Student: The target is a bacterial AMP-dependent synthetase: MAKFEPDTVLNLIEQEKVSAFGTFPPILQTLLDLNEKLKRDISSLRALSGLEPPEVVKKYEELTGGTFWTAFGQTETSGFVTRAPYFERPGSAGTPSIAAEVEIMDEEGNILPSGQTGEIVVRGPMVFKGYWNLPEDNAHTFRFGWHHTGDKGKFDEDGYLFYMGRMPEKELIKPGGENVYPAEVEQTLCEHPLVKEASVIGVPDNKWGEAIKAICVLEVGAALDKVELIEFVASKIARYKKPHHVEYVEALPKLEDGEIDRDKVKAEHG
The starting minibinder is: SKKEAIIKTNEELLKNMDKNIYDRKTDEMILESYWAIKAMLIEKGELEGGNFIITDKELIKYSKELIKYLKQ

Here is the predicted structure of the unmutated complex.
Amino acid sequence: MAKFEPDTVLNLIEQEKVSAFGTFPPILQTLLDLNEKLKRDISSLRALSGLEPPEVVKKYEELTGGTFWTAFGQTETSGFVTRAPYFERPGSAGTPSIAAEVEIMDEEGNILPSGQTGEIVVRGPMVFKGYWNLPEDNAHTFRFGWHHTGDKGKFDEDGYLFYMGRMPEKELIKPGGENVYPAEVEQTLCEHPLVKEASVIGVPDNKWGEAIKAICVLEVGAALDKVELIEFVASKIARYKKPHHVEYVEALPKLEDGEIDRDKVKAEHG
Amino acid sequence: SKKEAIIKTNEELLKNMDKNIYDRKTDEMILESYWAIKAMLIEKGELEGGNFIITDKELIKYSKELIKYLKQ
């Protein structure tokens, strides 16, 4: 993310009559709080979109008379591909934009009907052409002829998209701004003979923004020094991907299908 | 078609901006135009993905350019 400078943004809005941009916490709150002091004319803002708390959105709409648009999108889709007025359907990310095809897809490549949860997939001119020099990642992300976002969603019967979480294999941890996929670290951890299973999550960290935390179940009767396990991972993959923290537990929480319940791991150990 | 819908949206937006009509429908047209403009600029290699802030002057300029681009 580019460095955010709220005074500069407020000046740009006033001087150049900025009409639209995307926002997420804490951007809008920060701009509005600063502008209580600076009193810049931000009335040119007509079409802000993104993710913000409802109280911040209410303040924005009261101050500007504009509409805040709830939205879904990502860098790979050049921003948001669904939108609706924030309060039109609470909890939704809105309906597909004019330029976008947005569907929910299962693991077999089938389009799912309304009410069913699956991966959000996108087609349209806004979709990026692929990652530089990453042909395997590109083949995966464009499988079945759609861009696969790595996010889960469902449509309601009126066509509103509801975000239903991240696909587990697409989760990303950004310690010091580096990209770390939990699945790679988890796979490496489980290569250790004494590690039965592992779940890797990001946790807040004052120095790095996020730290890598590994929650592991050891083989029955095993004991393993945490520093030894961390160095084992560092010997197998890039050192910046090594866990910063290790916790041993007797069992990891499971979903109904037997997969690790990553949301519960985050709630209990994050 | 999606091209025709985008063209009509941008033509109506330009009319509304010229007449200083700024209501919720116009706000929705601004949002749709903004996303279509961003996609066009990325496709042309004139914008790398990520942050894109649009001004009123740029919105008018690029809406006209987008209409030409889609009619080609």

Tutor: All the structures and outcomes here are computed predictions, and none comes from a laboratory measurement.

Student: What happens in the first trial, I6→E in the binder's first helix?

Tutor: The modelled interface is essentially unchanged. I6 rests against the target's A99, whereas glutamate only grazes I98 and A99, so that hydrophobic contact seems to matter little. The starting design remains the baseline.

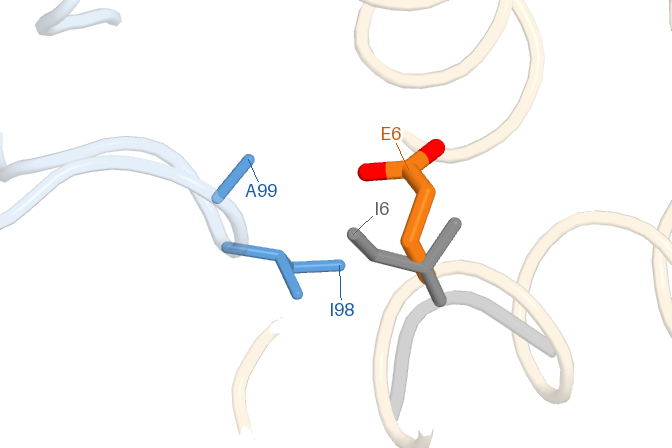
I6→E beside target I98 and A99, with the old side chain gray, the new one orange and target residues blue. Dashes in these pictures mark polar contacts in a single prediction; the discussion ignores those that don't recur across predictions.

Student: And D27→L, in the second helix?

Tutor: It is predicted to bind worse, so D27 stays. The aspartate forms a salt bridge with the target's R46, which uncharged leucine cannot do. The variant has no reliable placement on the target, so its contacts are unknown.

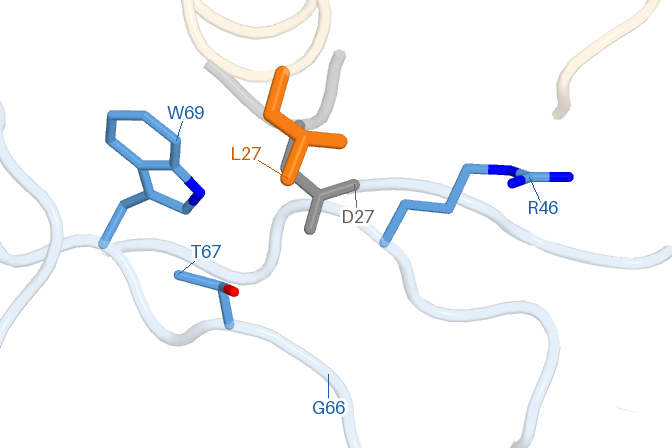
D27→L with target R46, T67 and W69.

Student: What about W35→F, further along that helix?

Tutor: The modelled interface improves, and this becomes the baseline. Tryptophan lies against the target's G79 and F80, while phenylalanine touches F80, R83 and S97. The smaller ring may settle more easily among these side chains.

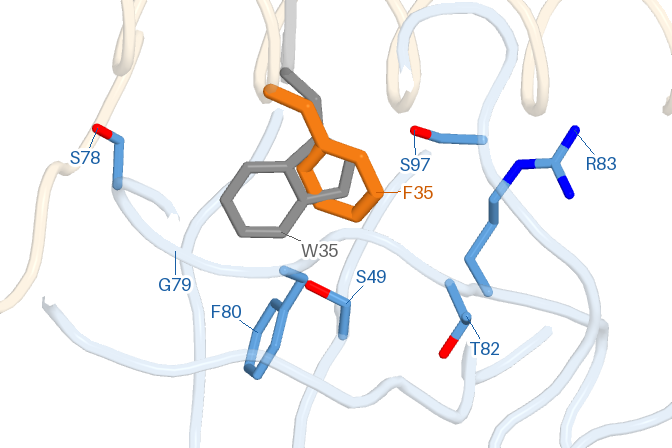
W35→F with target G79, F80, R83 and S97.

Student: How does E32→A fare?

Tutor: The modelled interface deteriorates sharply, and E32 stays. Glutamate makes a salt bridge with the target's R83, hydrogen-bonds to the backbone of I98 and touches S97. Alanine holds no lasting contact. Binder D27 gains a hydrogen bond to target T67, but binder K2 and T9 lose I98 and binder R24 loses W69, suggesting that E32 also steadies its neighbors.

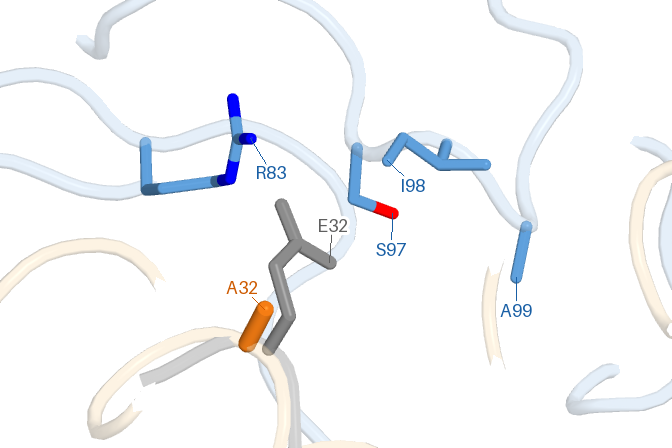
E32→A with target R83, S97 and I98.

Student: What does D27→W do?

Tutor: It is computed to be strongly unfavorable and is dropped. The binder again cannot be placed with confidence. Tryptophan removes the charge that pairs with the target's R46, and its bulk may be an added burden.

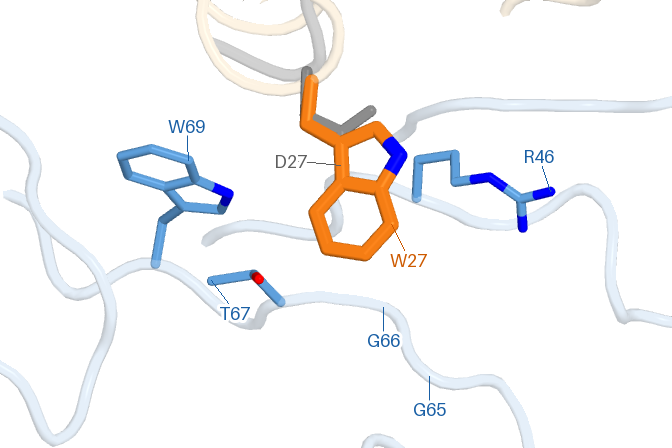
D27→W with target R46, T67 and W69.

Student: And L31→K?

Tutor: That is predicted to diminish binding greatly, so L31 stays. Leucine nestles against the target's A47, W69 and R83. No dependable structure emerges for lysine, but a positive charge on a largely nonpolar patch beside an arginine is plausibly costly.

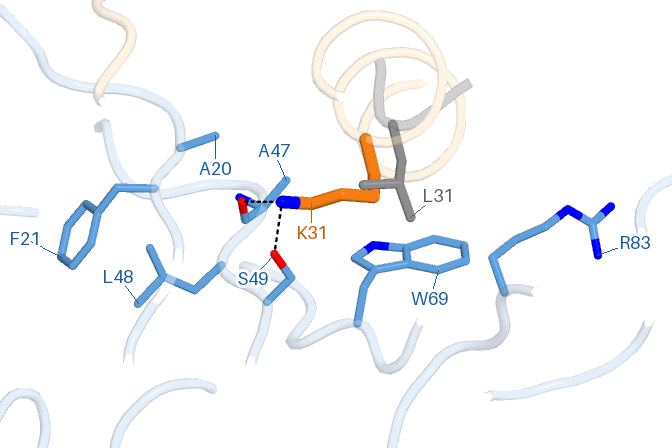
L31→K with target A47, W69 and R83.

Student: What comes of D56→E, in the third helix?

Tutor: The change is computed to be favorable and joins the baseline. Glutamate keeps the contact with the target's K17 and the backbone hydrogen bonds to K17 and S19, but loses aspartate's side-chain bond to S19. Elsewhere, binder D27 gains a hydrogen bond to target T67. That may contribute, though the local contacts don't explain the gain.

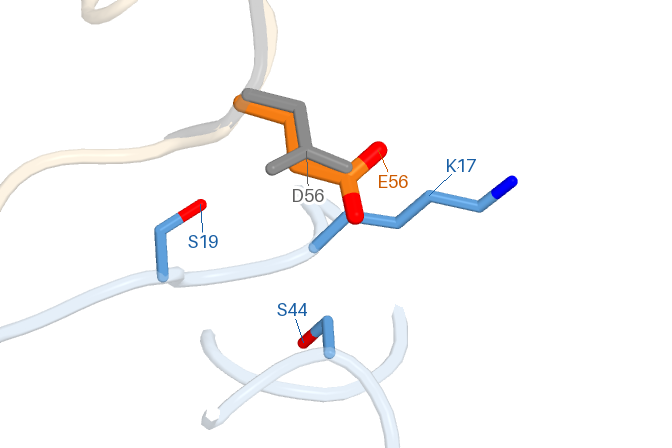
D56→E with target K17 and S19.

Student: How about D27→S?

Tutor: The modelled interface deteriorates, and the baseline stands. Serine hydrogen-bonds to the target's W69 and the backbone of R46, but gives up the R46 salt bridge and the bonds to T67. Further off, binder K2 trades its bond to A100 for contact with P125, while binder A39 and I42 lose M126 and S78. Leucine, tryptophan and serine all lack the negative charge, which points to its importance.

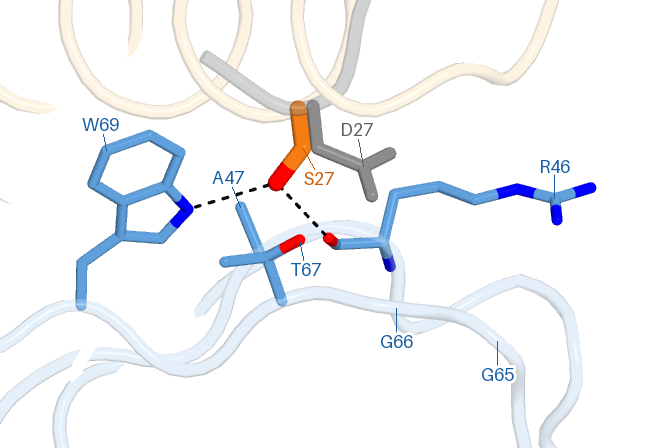
D27→S with target R46, T67 and W69.

Student: And E32→P?

Tutor: It is predicted to bind far worse and is set aside, with no trustworthy arrangement to inspect. Proline cannot reproduce glutamate's bonds to the target's R83 and I98, and it may also distort the helix.

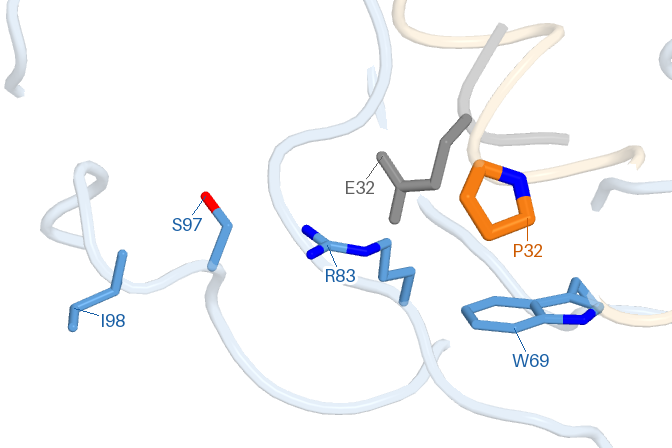
E32→P with target R83, S97 and I98.

Student: What does F35→W do on this baseline?

Tutor: It is computed to be about neutral, so F35 stays. Phenylalanine here touches the target's F80 and R83, and tryptophan only F80. Since the reversal costs little, phenylalanine's earlier advantage may depend on the rest of the design.

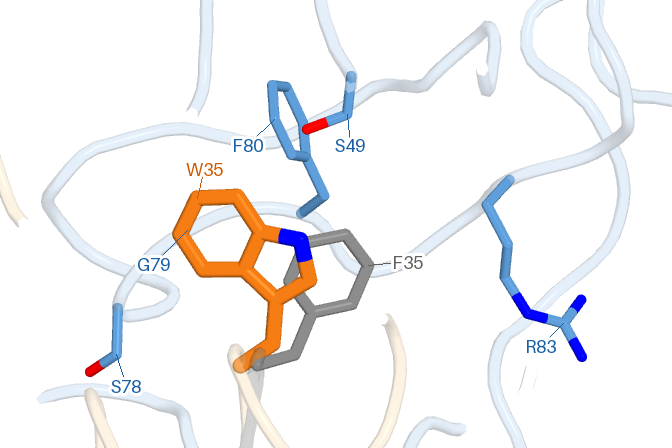
F35→W with target F80 and R83.

Student: What about I54→H, in the loop before the third helix?

Tutor: The modelled interface deteriorates badly, and I54 is retained. Histidine preserves the backbone pairing with the target's S19 and A20, but loses isoleucine's side-chain contact with A20. Binder I53 also loses target F21. Backbone bonds alone seem insufficient without nonpolar contact alongside them.

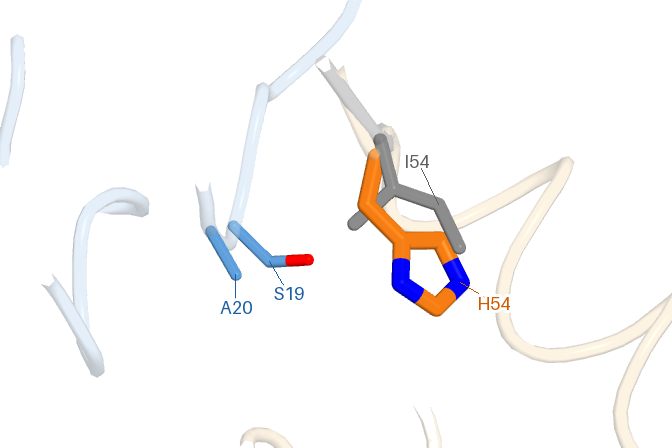
I54→H with target S19 and A20.

Student: How does E32→V turn out?

Tutor: It is predicted to diminish binding and is not kept. Valine just brushes the target's R83, without the salt bridge or the bond to I98. Binder T9 and A39 also lose I98 and M126. As with alanine and proline, the likely shortfall is glutamate's reach and charge.

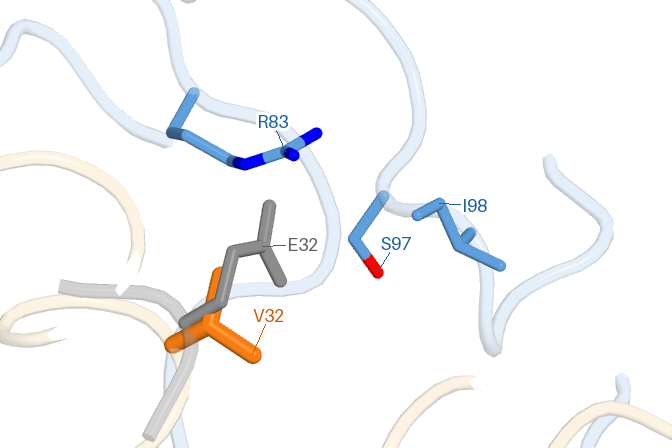
E32→V with target R83, S97 and I98.

Student: And T9→Q, in the first helix?

Tutor: Predicted binding hardly moves, and T9 stays. Both side chains lean on the target's I98. Binder K2 loses its hydrogen bond to the I98 backbone, apparently at little cost.

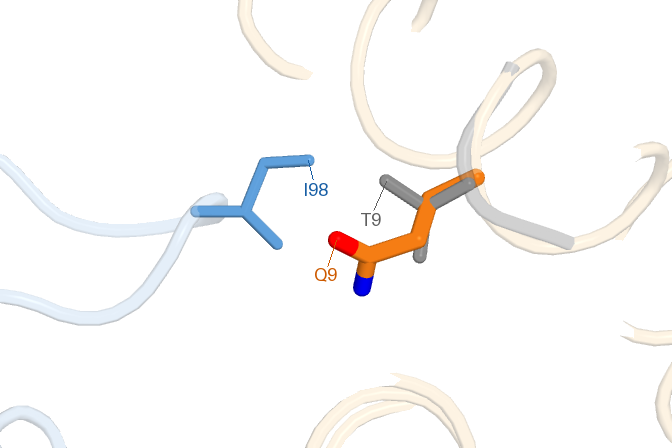
T9→Q with target I98.

Student: What about Y22→L, in the loop before the second helix?

Tutor: The modelled interface holds about level, leaving the baseline as it is. Leucine lies against the target's R46 as tyrosine does, so the ring and hydroxyl appear dispensable.

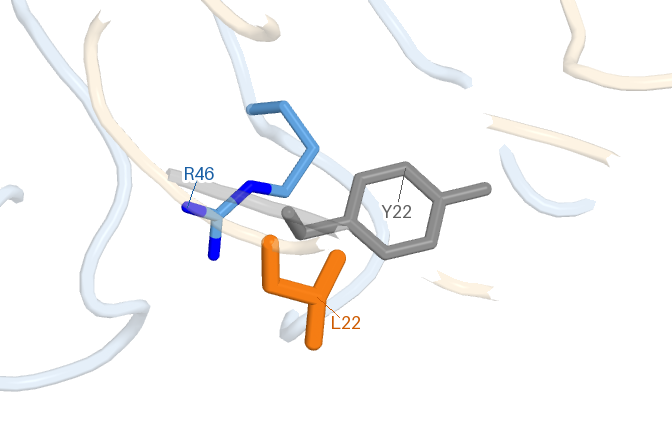
Y22→L with target R46.

Student: How does R24→W fare, early in the second helix?

Tutor: It is computed to be unfavorable, so R24 remains. Arginine hydrogen-bonds to the target's T67 and touches P85. Tryptophan keeps P85 and meets W69 but loses T67, and the aromatic contact seemingly cannot replace that polar link.

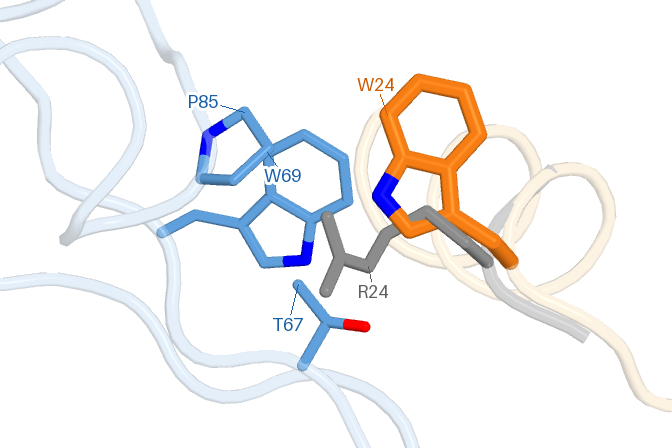
R24→W with target T67, W69 and P85.

Student: And I53→K, in the loop before the third helix?

Tutor: This is predicted to boost binding and becomes the baseline. Isoleucine touches the target's V18 and F21, while lysine keeps F21 and reaches V9 in place of V18. No salt bridge appears, so the benefit may come from lysine's long carbon chain lying across nonpolar surface.

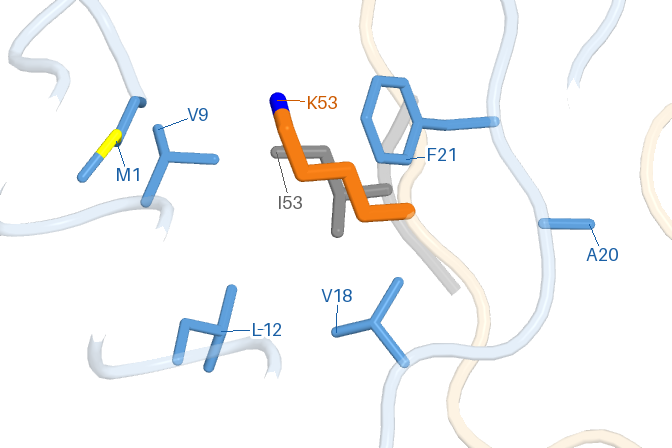
I53→K with target V9, V18 and F21.

Student: What does L31→Y do?

Tutor: The variant is predicted to bind much worse, and L31 stays. Tyrosine retains the target's A47, W69 and R83 and adds a hydrogen bond to S49. Binder N51 gains a bond to the G22 backbone, and binder K53 gains L12 and V18. However, binder R24, I30 and Y34 lose W69, A47 and F21, respectively. The larger ring may displace the helix. Together with lysine's result, this suggests a site suited to a moderately sized, nonpolar side chain.

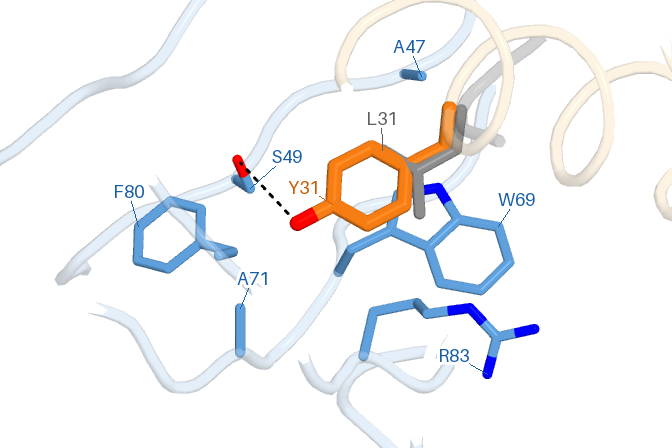
L31→Y with target A47, S49, W69 and R83.

Student: Which design comes out best overall?

Tutor: The one carrying W35→F, D56→E and I53→K. It is predicted to bind far better than the starting design, and its interface is modelled with confidence.

Its sequence is: SKKEAIIKTNEELLKNMDKNIYDRKTDEMILESYFAIKAMLIEKGELEGGNFKITEKELIKYSKELIKYLKQ

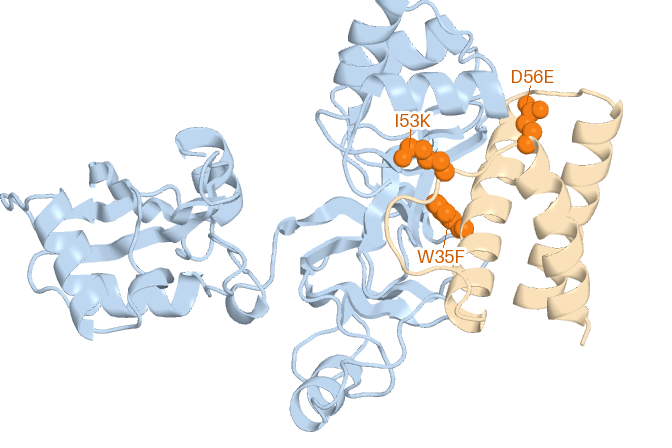
The final complex, with the target pale blue, the binder pale orange and the side chains that differ from the start as orange spheres.

Student: So what does this target want from a binder?

Tutor: The predictions favor a second helix with acidic side chains facing the target's arginines: D27 for R46, and E32 for R83 and the I98 backbone. Between them, binder L31 supplies nonpolar contact with target A47 and W69. Binder R24 adds a hydrogen bond to target T67, and position 35 takes an aromatic ring against target F80, with a tentative preference for phenylalanine.

The other anchor is the binder's stretch from 53 to 56, which pairs with the target's backbone at K17, S19 and A20. There the predictions favor lysine at 53, nonpolar isoleucine at 54 and glutamate at 56. Binder positions 6, 9 and 22 tolerate the changes tried.

The predictions argue against removing the charge at 27 or 32, putting lysine or tyrosine at 31, and placing histidine at 54 or tryptophan at 24.